The starting design is a 93-residue minibinder that lies mainly against the β-strands of its target, a CSD domain-containing protein from unclassified Deltaproteobacteria. All structures and changes in binding here come from computation, not measurement.

Target: MKELVGRIVRTLVNSPEEVEIKEIEVGPKTRILEIKVSKQDVRKVLRNIAALKRIVSAAGKGKTYYTIDVVSENGWGSKRWSSKGKIRRLFEDRNYGFIEAEDGKTIYFHASSLEGVGIRSLSLYQPVYFEVVEGPKSLRVVRVVPMTE

Starting binder: GDEDEADNRFEIQITLFGKKYRIYIDVVLYEGILWIPFEIREVDAEDEDVEYYYIVMSITDKQAKQILKAMKGEGKEDVKKKLIKLIKEFLEQ

Modelled complex:
Amino acid sequence: MKELVGRIVRTLVNSPEEVEIKEIEVGPKTRILEIKVSKQDVRKVLRNIAALKRIVSAAGKGKTYYTIDVVSENGWGSKRWSSKGKIRRLFEDRNYGFIEAEDGKTIYFHASSLEGVGIRSLSLYQPVYFEVVEGPKSLRVVRVVPMTE
Amino acid sequence: GDEDEADNRFEIQITLFGKKYRIYIDVVLYEGILWIPFEIREVDAEDEDVEYYYIVMSITDKQAKQILKAMKGEGKEDVKKKLIKLIKEFLEQ
Repeated sequence: MKELVGRIVRTLVNSPEEVEIKEIEVGPKTRILEIKVSKQDVRKVLRNIAALKRIVSAAGKGKTYYTIDVVSENGWGSKRWSSKGKIRRLFEDRNYGFIEAEDGKTIYFHASSLEGVGIRSLSLYQPVYFEVVEGPKSLRVVRVVPMTE
Repeated sequence: GDEDEADNRFEIQITLFGKKYRIYIDVVLYEGILWIPFEIREVDAEDEDVEYYYIVMSITDKQAKQILKAMKGEGKEDVKKKLIKLIKEFLEQ
């Protein structure tokens, strides 16, 4: 999958040498494709995102489900990174909780960052993949994906 | 826990750069750290664009107990005033 998507994305952008595709396994049939491009090329990829989603869905043939995310290297602003962790605390009535990252850090998340599930379907110690944007004053979780198995 | 979620939550409105914002603020003690999650939205905005942030403070166990006790009693307004100051500083830089 990442070789196919990489070929397509490199045709869409000004800086094909900066294109990196990451495939992240978050379940037996669930993958995240992270498409990293230069900052100037983000809009060019996003302009074609519906076509990319259709191509990826067809190539998965209903056996593997892909979520596509388009990112760029942080130039002069926030850093973006991803990690794995597990759910350690849930405040379901307030729609937020805490993740323990693999490095031991405590990560706050809001339920609006959850993909595909509601906060009430999570359990303590549930493995998750998560993405963070570092601002000048705080980390902001922008995506949380439950991992199965 | 035993705590009422409504007792640890504040609603405030502030004006920044000529725009009014509504902010909901929680106070949570977790792993020896005081977490102040908040959500912010522009009042009268056409869309429902809500942003979620948090502030952390390292505090002693004594300070944590005092804050939580104040949240349930007459000290709540003093805590609210301190939280407004912290959030304004966070947003204004």

On the binder's second strand, Asp26 forms a salt bridge with target Arg94, while Val28 and Tyr30 meet a patch including target Phe91, Tyr96 and Phe98. Binder Trp35 and Pro37, on the third strand, rest against target Tyr108. The fourth strand and second helix reach target residues 137–140. Every substitution below is in the binder, made on the best design so far and compared with it.

## Design 1

Up, down or flat: how do p.Asp26Met, p.Tyr52His and p.Gln93Glu affect predicted binding?

Result: Sharply down. No reliable complex emerges, so the new contacts are unknown. Methionine cannot reproduce Asp26's salt bridge to target Arg94, a plausible cost, though Tyr52 also touched target His110.

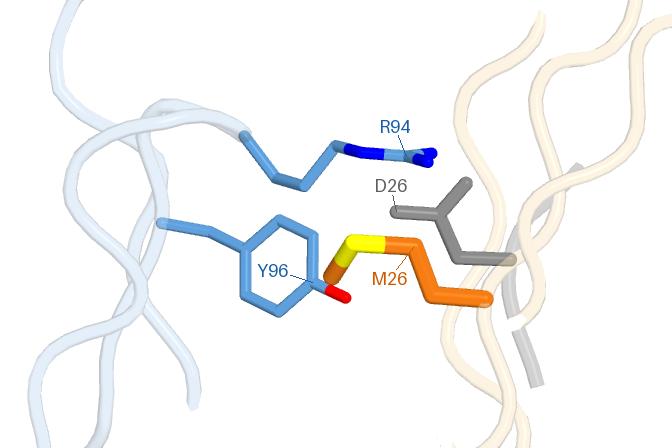
p.Asp26Met overlaid on the earlier pose near target Arg94 and Tyr96, with the old side chain gray, the new orange and target residues blue. In every panel, a dashed line is a polar contact in that particular model; only those that persist from model to model count as bonds in the text.

## Design 2

Keep, cut or indifferent: what is the call on p.Arg9Gln, p.Asp26Ser and p.Glu31Met?

Result: Cut; predicted binding worsens. Ser26 still touches target Tyr96 but loses the hydrogen bond to it and the bridge to target Arg94, which Gln9 only grazes. Met31 gives up a hydrogen bond to target Thr106. These polar losses probably contribute.

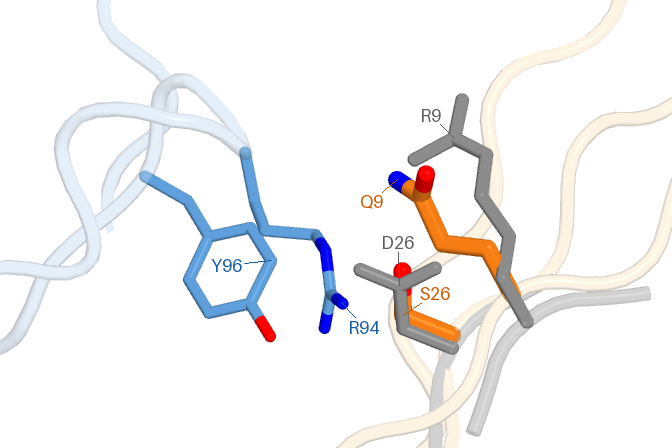
p.Asp26Ser and p.Arg9Gln with target Arg94 and Tyr96.

## Design 3

With p.Glu5Leu and p.Asp26Ser, is the modelled binding tighter or looser?

Result: Looser. Ser26 again loses both polar links, and Leu5 drops a faint contact with target Phe91. Binder Asp7 now bridges to target Arg94, apparently without making up the difference.

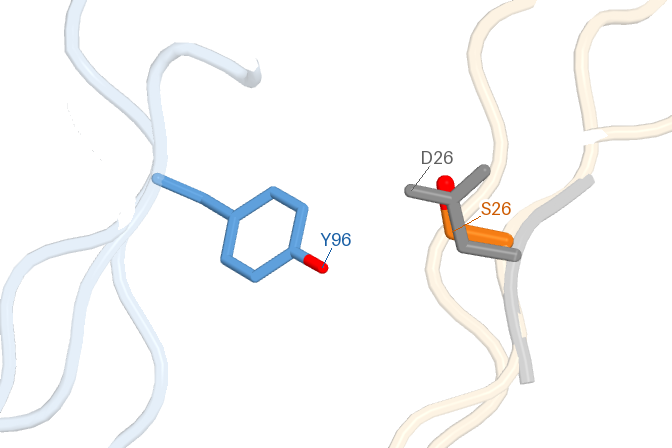
p.Asp26Ser with target Tyr96.

## Design 4

Are p.Tyr30Val and p.Glu74Lys predicted to disrupt association with the target?

Result: No, they promote it, and both carry forward. Val30 keeps contact with target Arg89 and Phe98, trading Thr106 for Phe91. Binder Val28 moves from target Tyr96 to Phe98, and binder Leu29's backbone hydrogen-bonds to target Arg89. The smaller valine may let the strand settle closer. Position 74 has no lasting contact either way, but its contribution cannot be excluded.

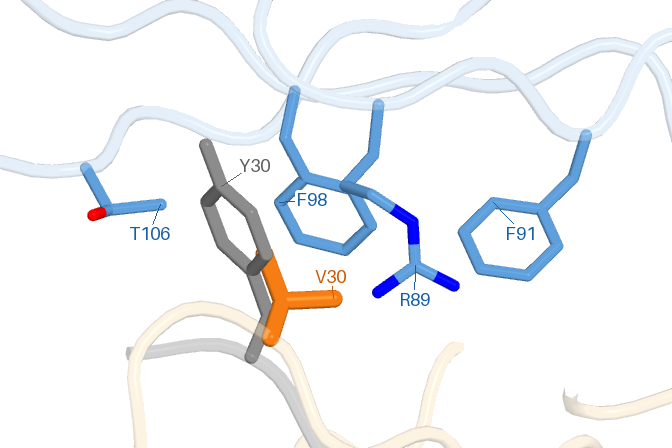
p.Tyr30Val with target Arg89, Phe91, Phe98 and Thr106.

## Design 5

Does predicted binding go up, down or stay flat with p.Glu3Asp, p.Leu29Ala and p.Glu31Lys?

Result: Up, and all three carry forward. Glu3 only brushed the target, whereas Asp3 bridges to target Arg88 and Arg89. Lys31 exchanges glutamate's bridge to target Arg88 for one to Glu100, adding a hydrogen bond to the target's Gly104 backbone. Better charge pairing may outweigh the backbone hydrogen bond lost at position 29.

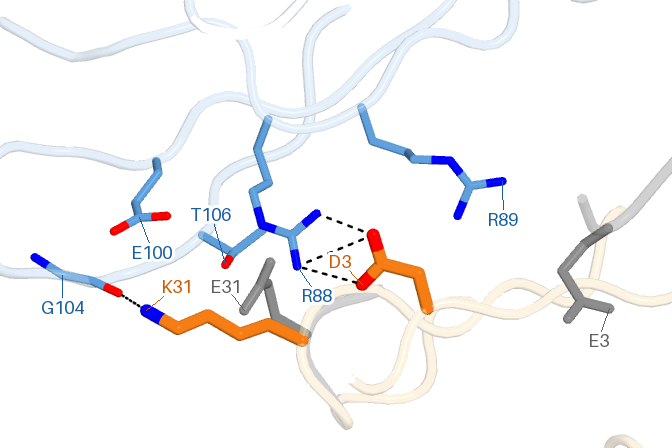
p.Glu31Lys and p.Glu3Asp with target Arg88, Arg89, Glu100, Gly104 and Thr106.

## Design 6

What is the call on p.Asp3Lys and p.Glu5Asp: keep, cut or indifferent?

Result: Cut; computed binding worsens. Lys3 loses both arginine bridges, as expected when a positive charge replaces a negative one. Glu5 bridged to target Arg89 and touched Phe91; Asp5 does neither, perhaps because it is shorter.

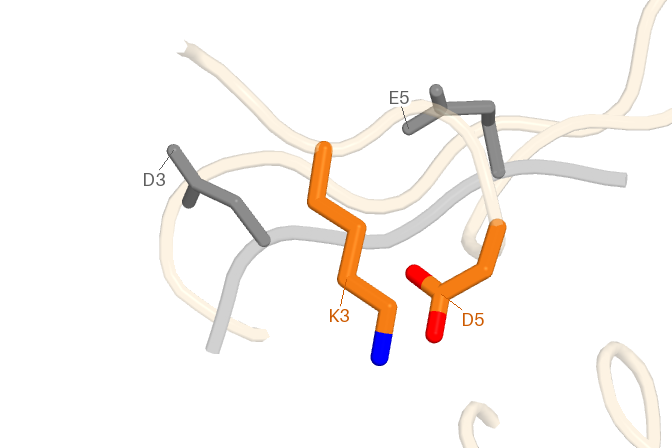
Close-up of p.Asp3Lys and p.Glu5Asp, with no target residue near enough to draw.

## Design 7

Do p.Ala29Val and p.Lys31Phe make a tighter or a looser predicted binder?

Result: Looser. Position 29 still only skims target Arg89. Phe31 rests on target Arg88 and Thr106 but cannot replace lysine's polar links to Glu100 and Gly104. Binder Asp3 and Glu5 each lose a salt bridge too, suggesting that the added packing is a poor trade.

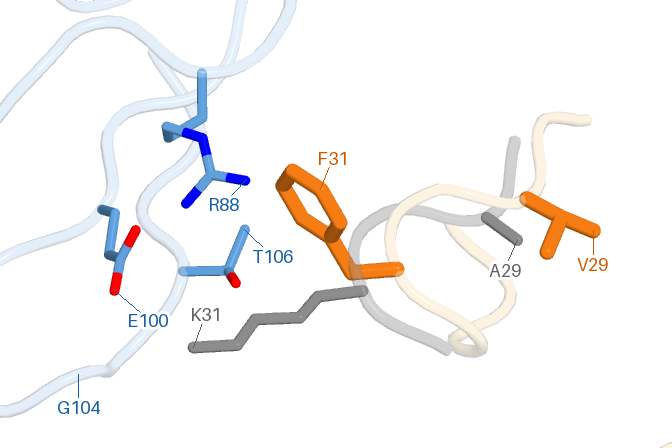
p.Lys31Phe and p.Ala29Val with target Arg88, Glu100, Gly104 and Thr106.

## Design 8

Do p.Asp3Tyr, p.Trp35Ile and p.Tyr53Ile disrupt the modelled association?

Result: Yes, severely. No dependable pose remains. The substitutions remove the charge paired with target Arg88 and Arg89, the broad ring covering target Phe98 and residues 106–108, and the ring against target Lys137. Any could matter.

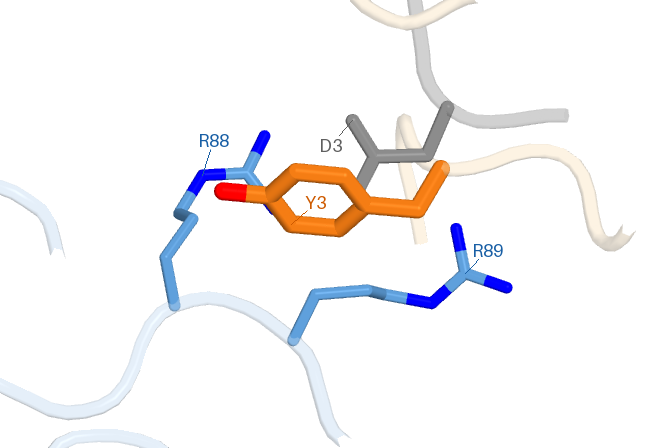
p.Asp3Tyr overlaid on the earlier pose near target Arg88 and Arg89.

## Design 9

Up, down or flat: where do p.Asp4His and p.Phe90Gln send predicted binding?

Result: Far down. Position 4 hardly touches target Arg89 before or after. Phe90, in the second helix, lay against target Lys137 and hydrogen-bonded to it through its backbone. Gln90 holds no lasting contact and the binder shifts, suggesting that the ring helps seat this end.

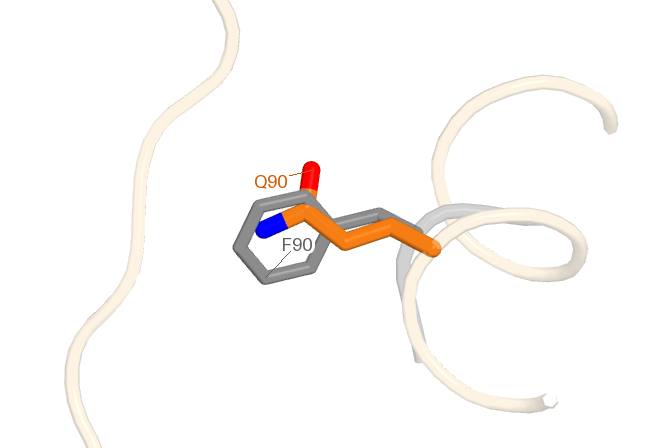
Close-up of p.Phe90Gln, with no target residue near enough to draw.

## Design 10

Keep, cut or indifferent for p.Glu5Val, p.Arg9Gln and p.Pro37Ile?

Result: Cut; predicted binding worsens greatly. Val5 retains target Phe91 but loses the Arg89 bridge, while Gln9 touches target Arg94. Ile37 adds target Phe98 to proline's contacts, yet the binder moves: its Trp35 leaves target Tyr108, and its Tyr54 loses a hydrogen bond to the target's Leu139 backbone. Extra bulk at 37 may displace its neighbours.

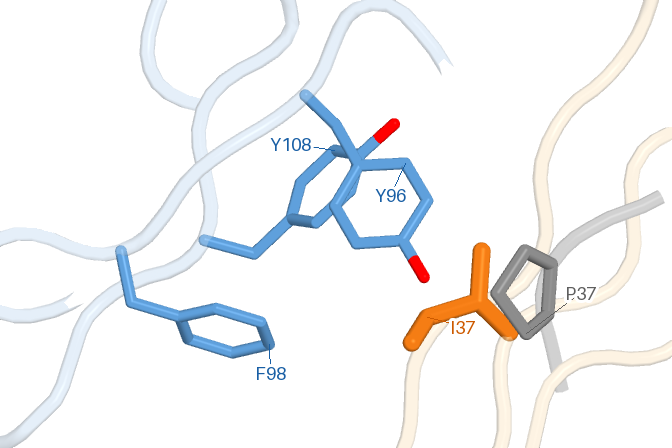
p.Pro37Ile with target Tyr96, Phe98 and Tyr108.

## Design 11

Is the design with p.Lys31Glu and p.Phe90Met expected to bind more tightly or more loosely?

Result: Much more loosely. Glu31 abandons target Glu100 and Gly104 for Arg88, and binder Asp3 loses its bridge to that arginine, possibly through competition. Met90 loses hold of target Lys137 and the pose shifts, hinting that a flexible hydrophobic chain cannot replace the ring.

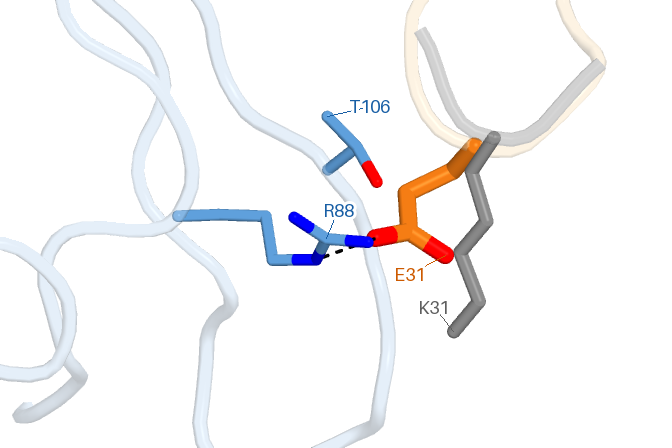
p.Lys31Glu with target Arg88 and Thr106.

## Design 12

Would p.Gly1Tyr and p.Trp35Gln disrupt association, according to the prediction?

Result: Yes, strongly. Gln35 keeps only target Phe98, leaving residues 106–108, probably because it lacks tryptophan's broad face. Tyr1 loses glycine's glancing contact with target Arg88. Binder Asp2 gains arginine bridges while Asp3 and Glu5 each lose one.

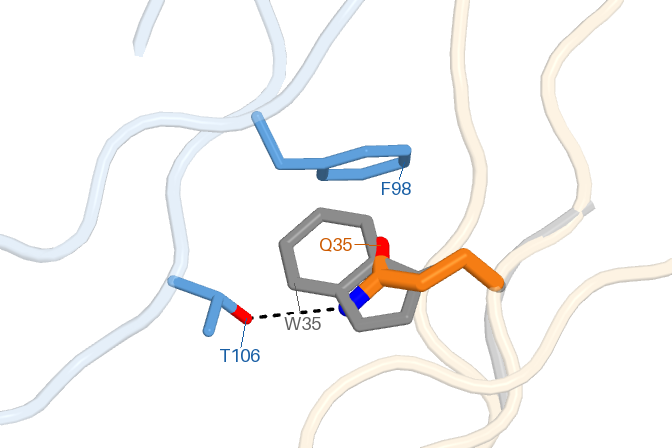
p.Trp35Gln with target Phe98 and Thr106.

## Design 13

How do p.Asp26Glu, p.Tyr54Glu and p.Gln93Trp move computed binding: up, down or flat?

Result: Steeply down. The complex cannot be placed reliably. Glu26 preserves charge but changes reach, Glu54 removes a ring that lay on target Tyr108 and Ser138, and Trp93 adds bulk near target Lys137. Their effects cannot be separated.

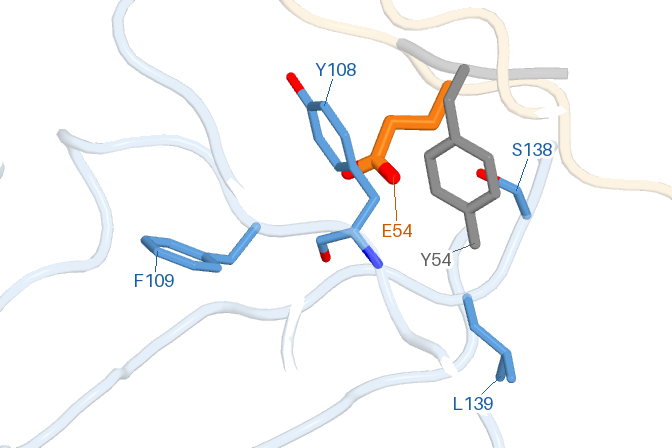
p.Tyr54Glu overlaid on the earlier pose near target Tyr108, Phe109, Ser138 and Leu139.

## Design 14

Are p.Trp35Asp and p.Leu91Ile a keep, a cut or indifferent?

Result: Cut; predicted binding is far worse. No trustworthy pose is found. Leu91 only grazed target Lys137, so the likelier cause is small, charged aspartate replacing tryptophan on a largely aromatic surface.

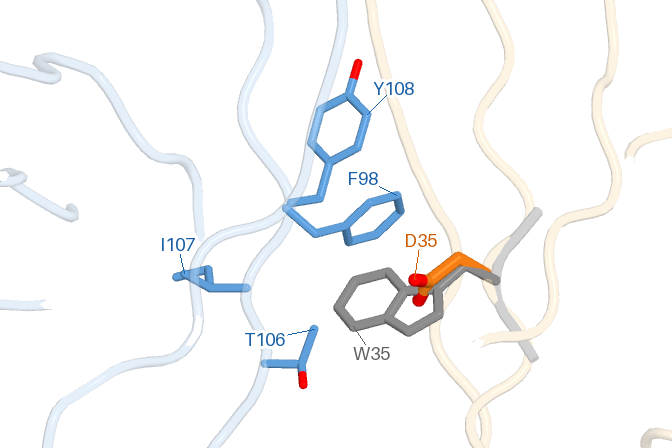
p.Trp35Asp overlaid on the earlier pose near target Phe98, Thr106, Ile107 and Tyr108.

## Design 15

Tighter or looser: what is predicted for p.Trp35Ile, p.Pro37Leu and p.Tyr52Thr?

Result: Much looser. Ile35 reaches only target Phe98, and Thr52 loses target His110. Leu37 keeps proline's contacts with target Tyr96 and Tyr108, but the binder shifts. Hydrophobicity alone seems insufficient at 35.

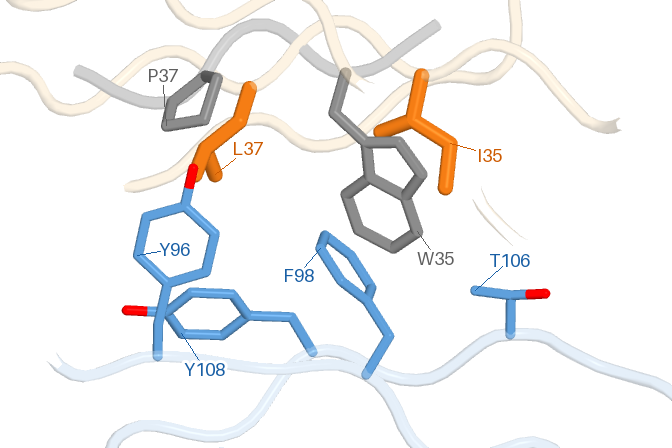
p.Trp35Ile and p.Pro37Leu with target Tyr96, Phe98, Thr106 and Tyr108.

## Design 16

Is the computed association disrupted by p.Trp35Phe, p.Tyr53Lys and p.Gln93Met?

Result: Yes, heavily. Phe35 covers target Phe98 and Thr106 but misses Ile107 and Tyr108. Lys53 leaves target Lys137 and sits near target Arg140, where like charges may repel. Position 93 loses its backbone hydrogen bond to target Lys137, and the pose moves.

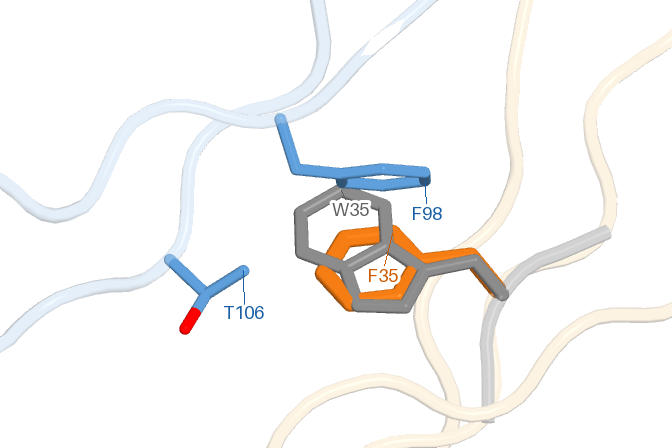
p.Trp35Phe with target Phe98 and Thr106.

## What this target wants

Design 5 is the best overall, with a confidently modelled interface and far better predicted binding than the start. It carries p.Glu3Asp, p.Leu29Ala, p.Tyr30Val, p.Glu31Lys and p.Glu74Lys.

Final binder: GDDDEADNRFEIQITLFGKKYRIYIDVVAVKGILWIPFEIREVDAEDEDVEYYYIVMSITDKQAKQILKAMKGKGKEDVKKKLIKLIKEFLEQ

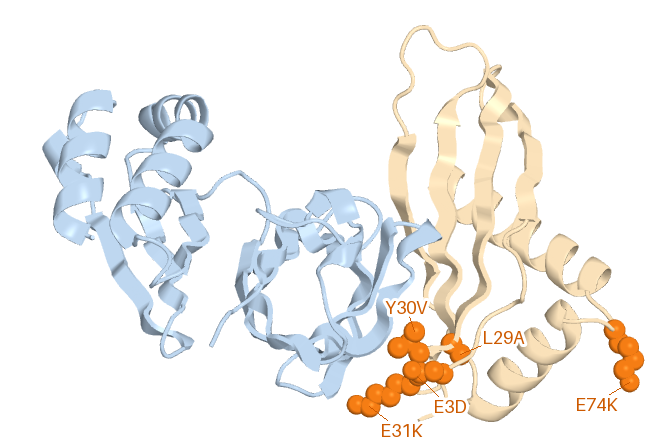
The whole final complex, with the target pale blue, the binder pale orange and side chains that differ from the start as orange spheres.

Because substitutions always came in groups, each positional preference is an inference. The predictions favor a hydrophobic centre: binder Trp35 spanning target Phe98 and residues 106–108, compact Pro37 against target Tyr96 and Tyr108, and binder valines 28 and 30 on target Phe98. Around it they favor matched charges: binder Asp3 and Glu5 for the target's Arg88–Arg89 pair, Asp26 for target Arg94, and Lys31 for target Glu100. Aromatic rings at binder positions 52–54 and 90 appear to secure the edge formed by target His110 and residues 137–139.

The predictions argue against shrinking Trp35, enlarging Pro37, replacing Asp26 or Phe90, giving up the Lys31 charge pair, or placing lysine beside the target's arginines.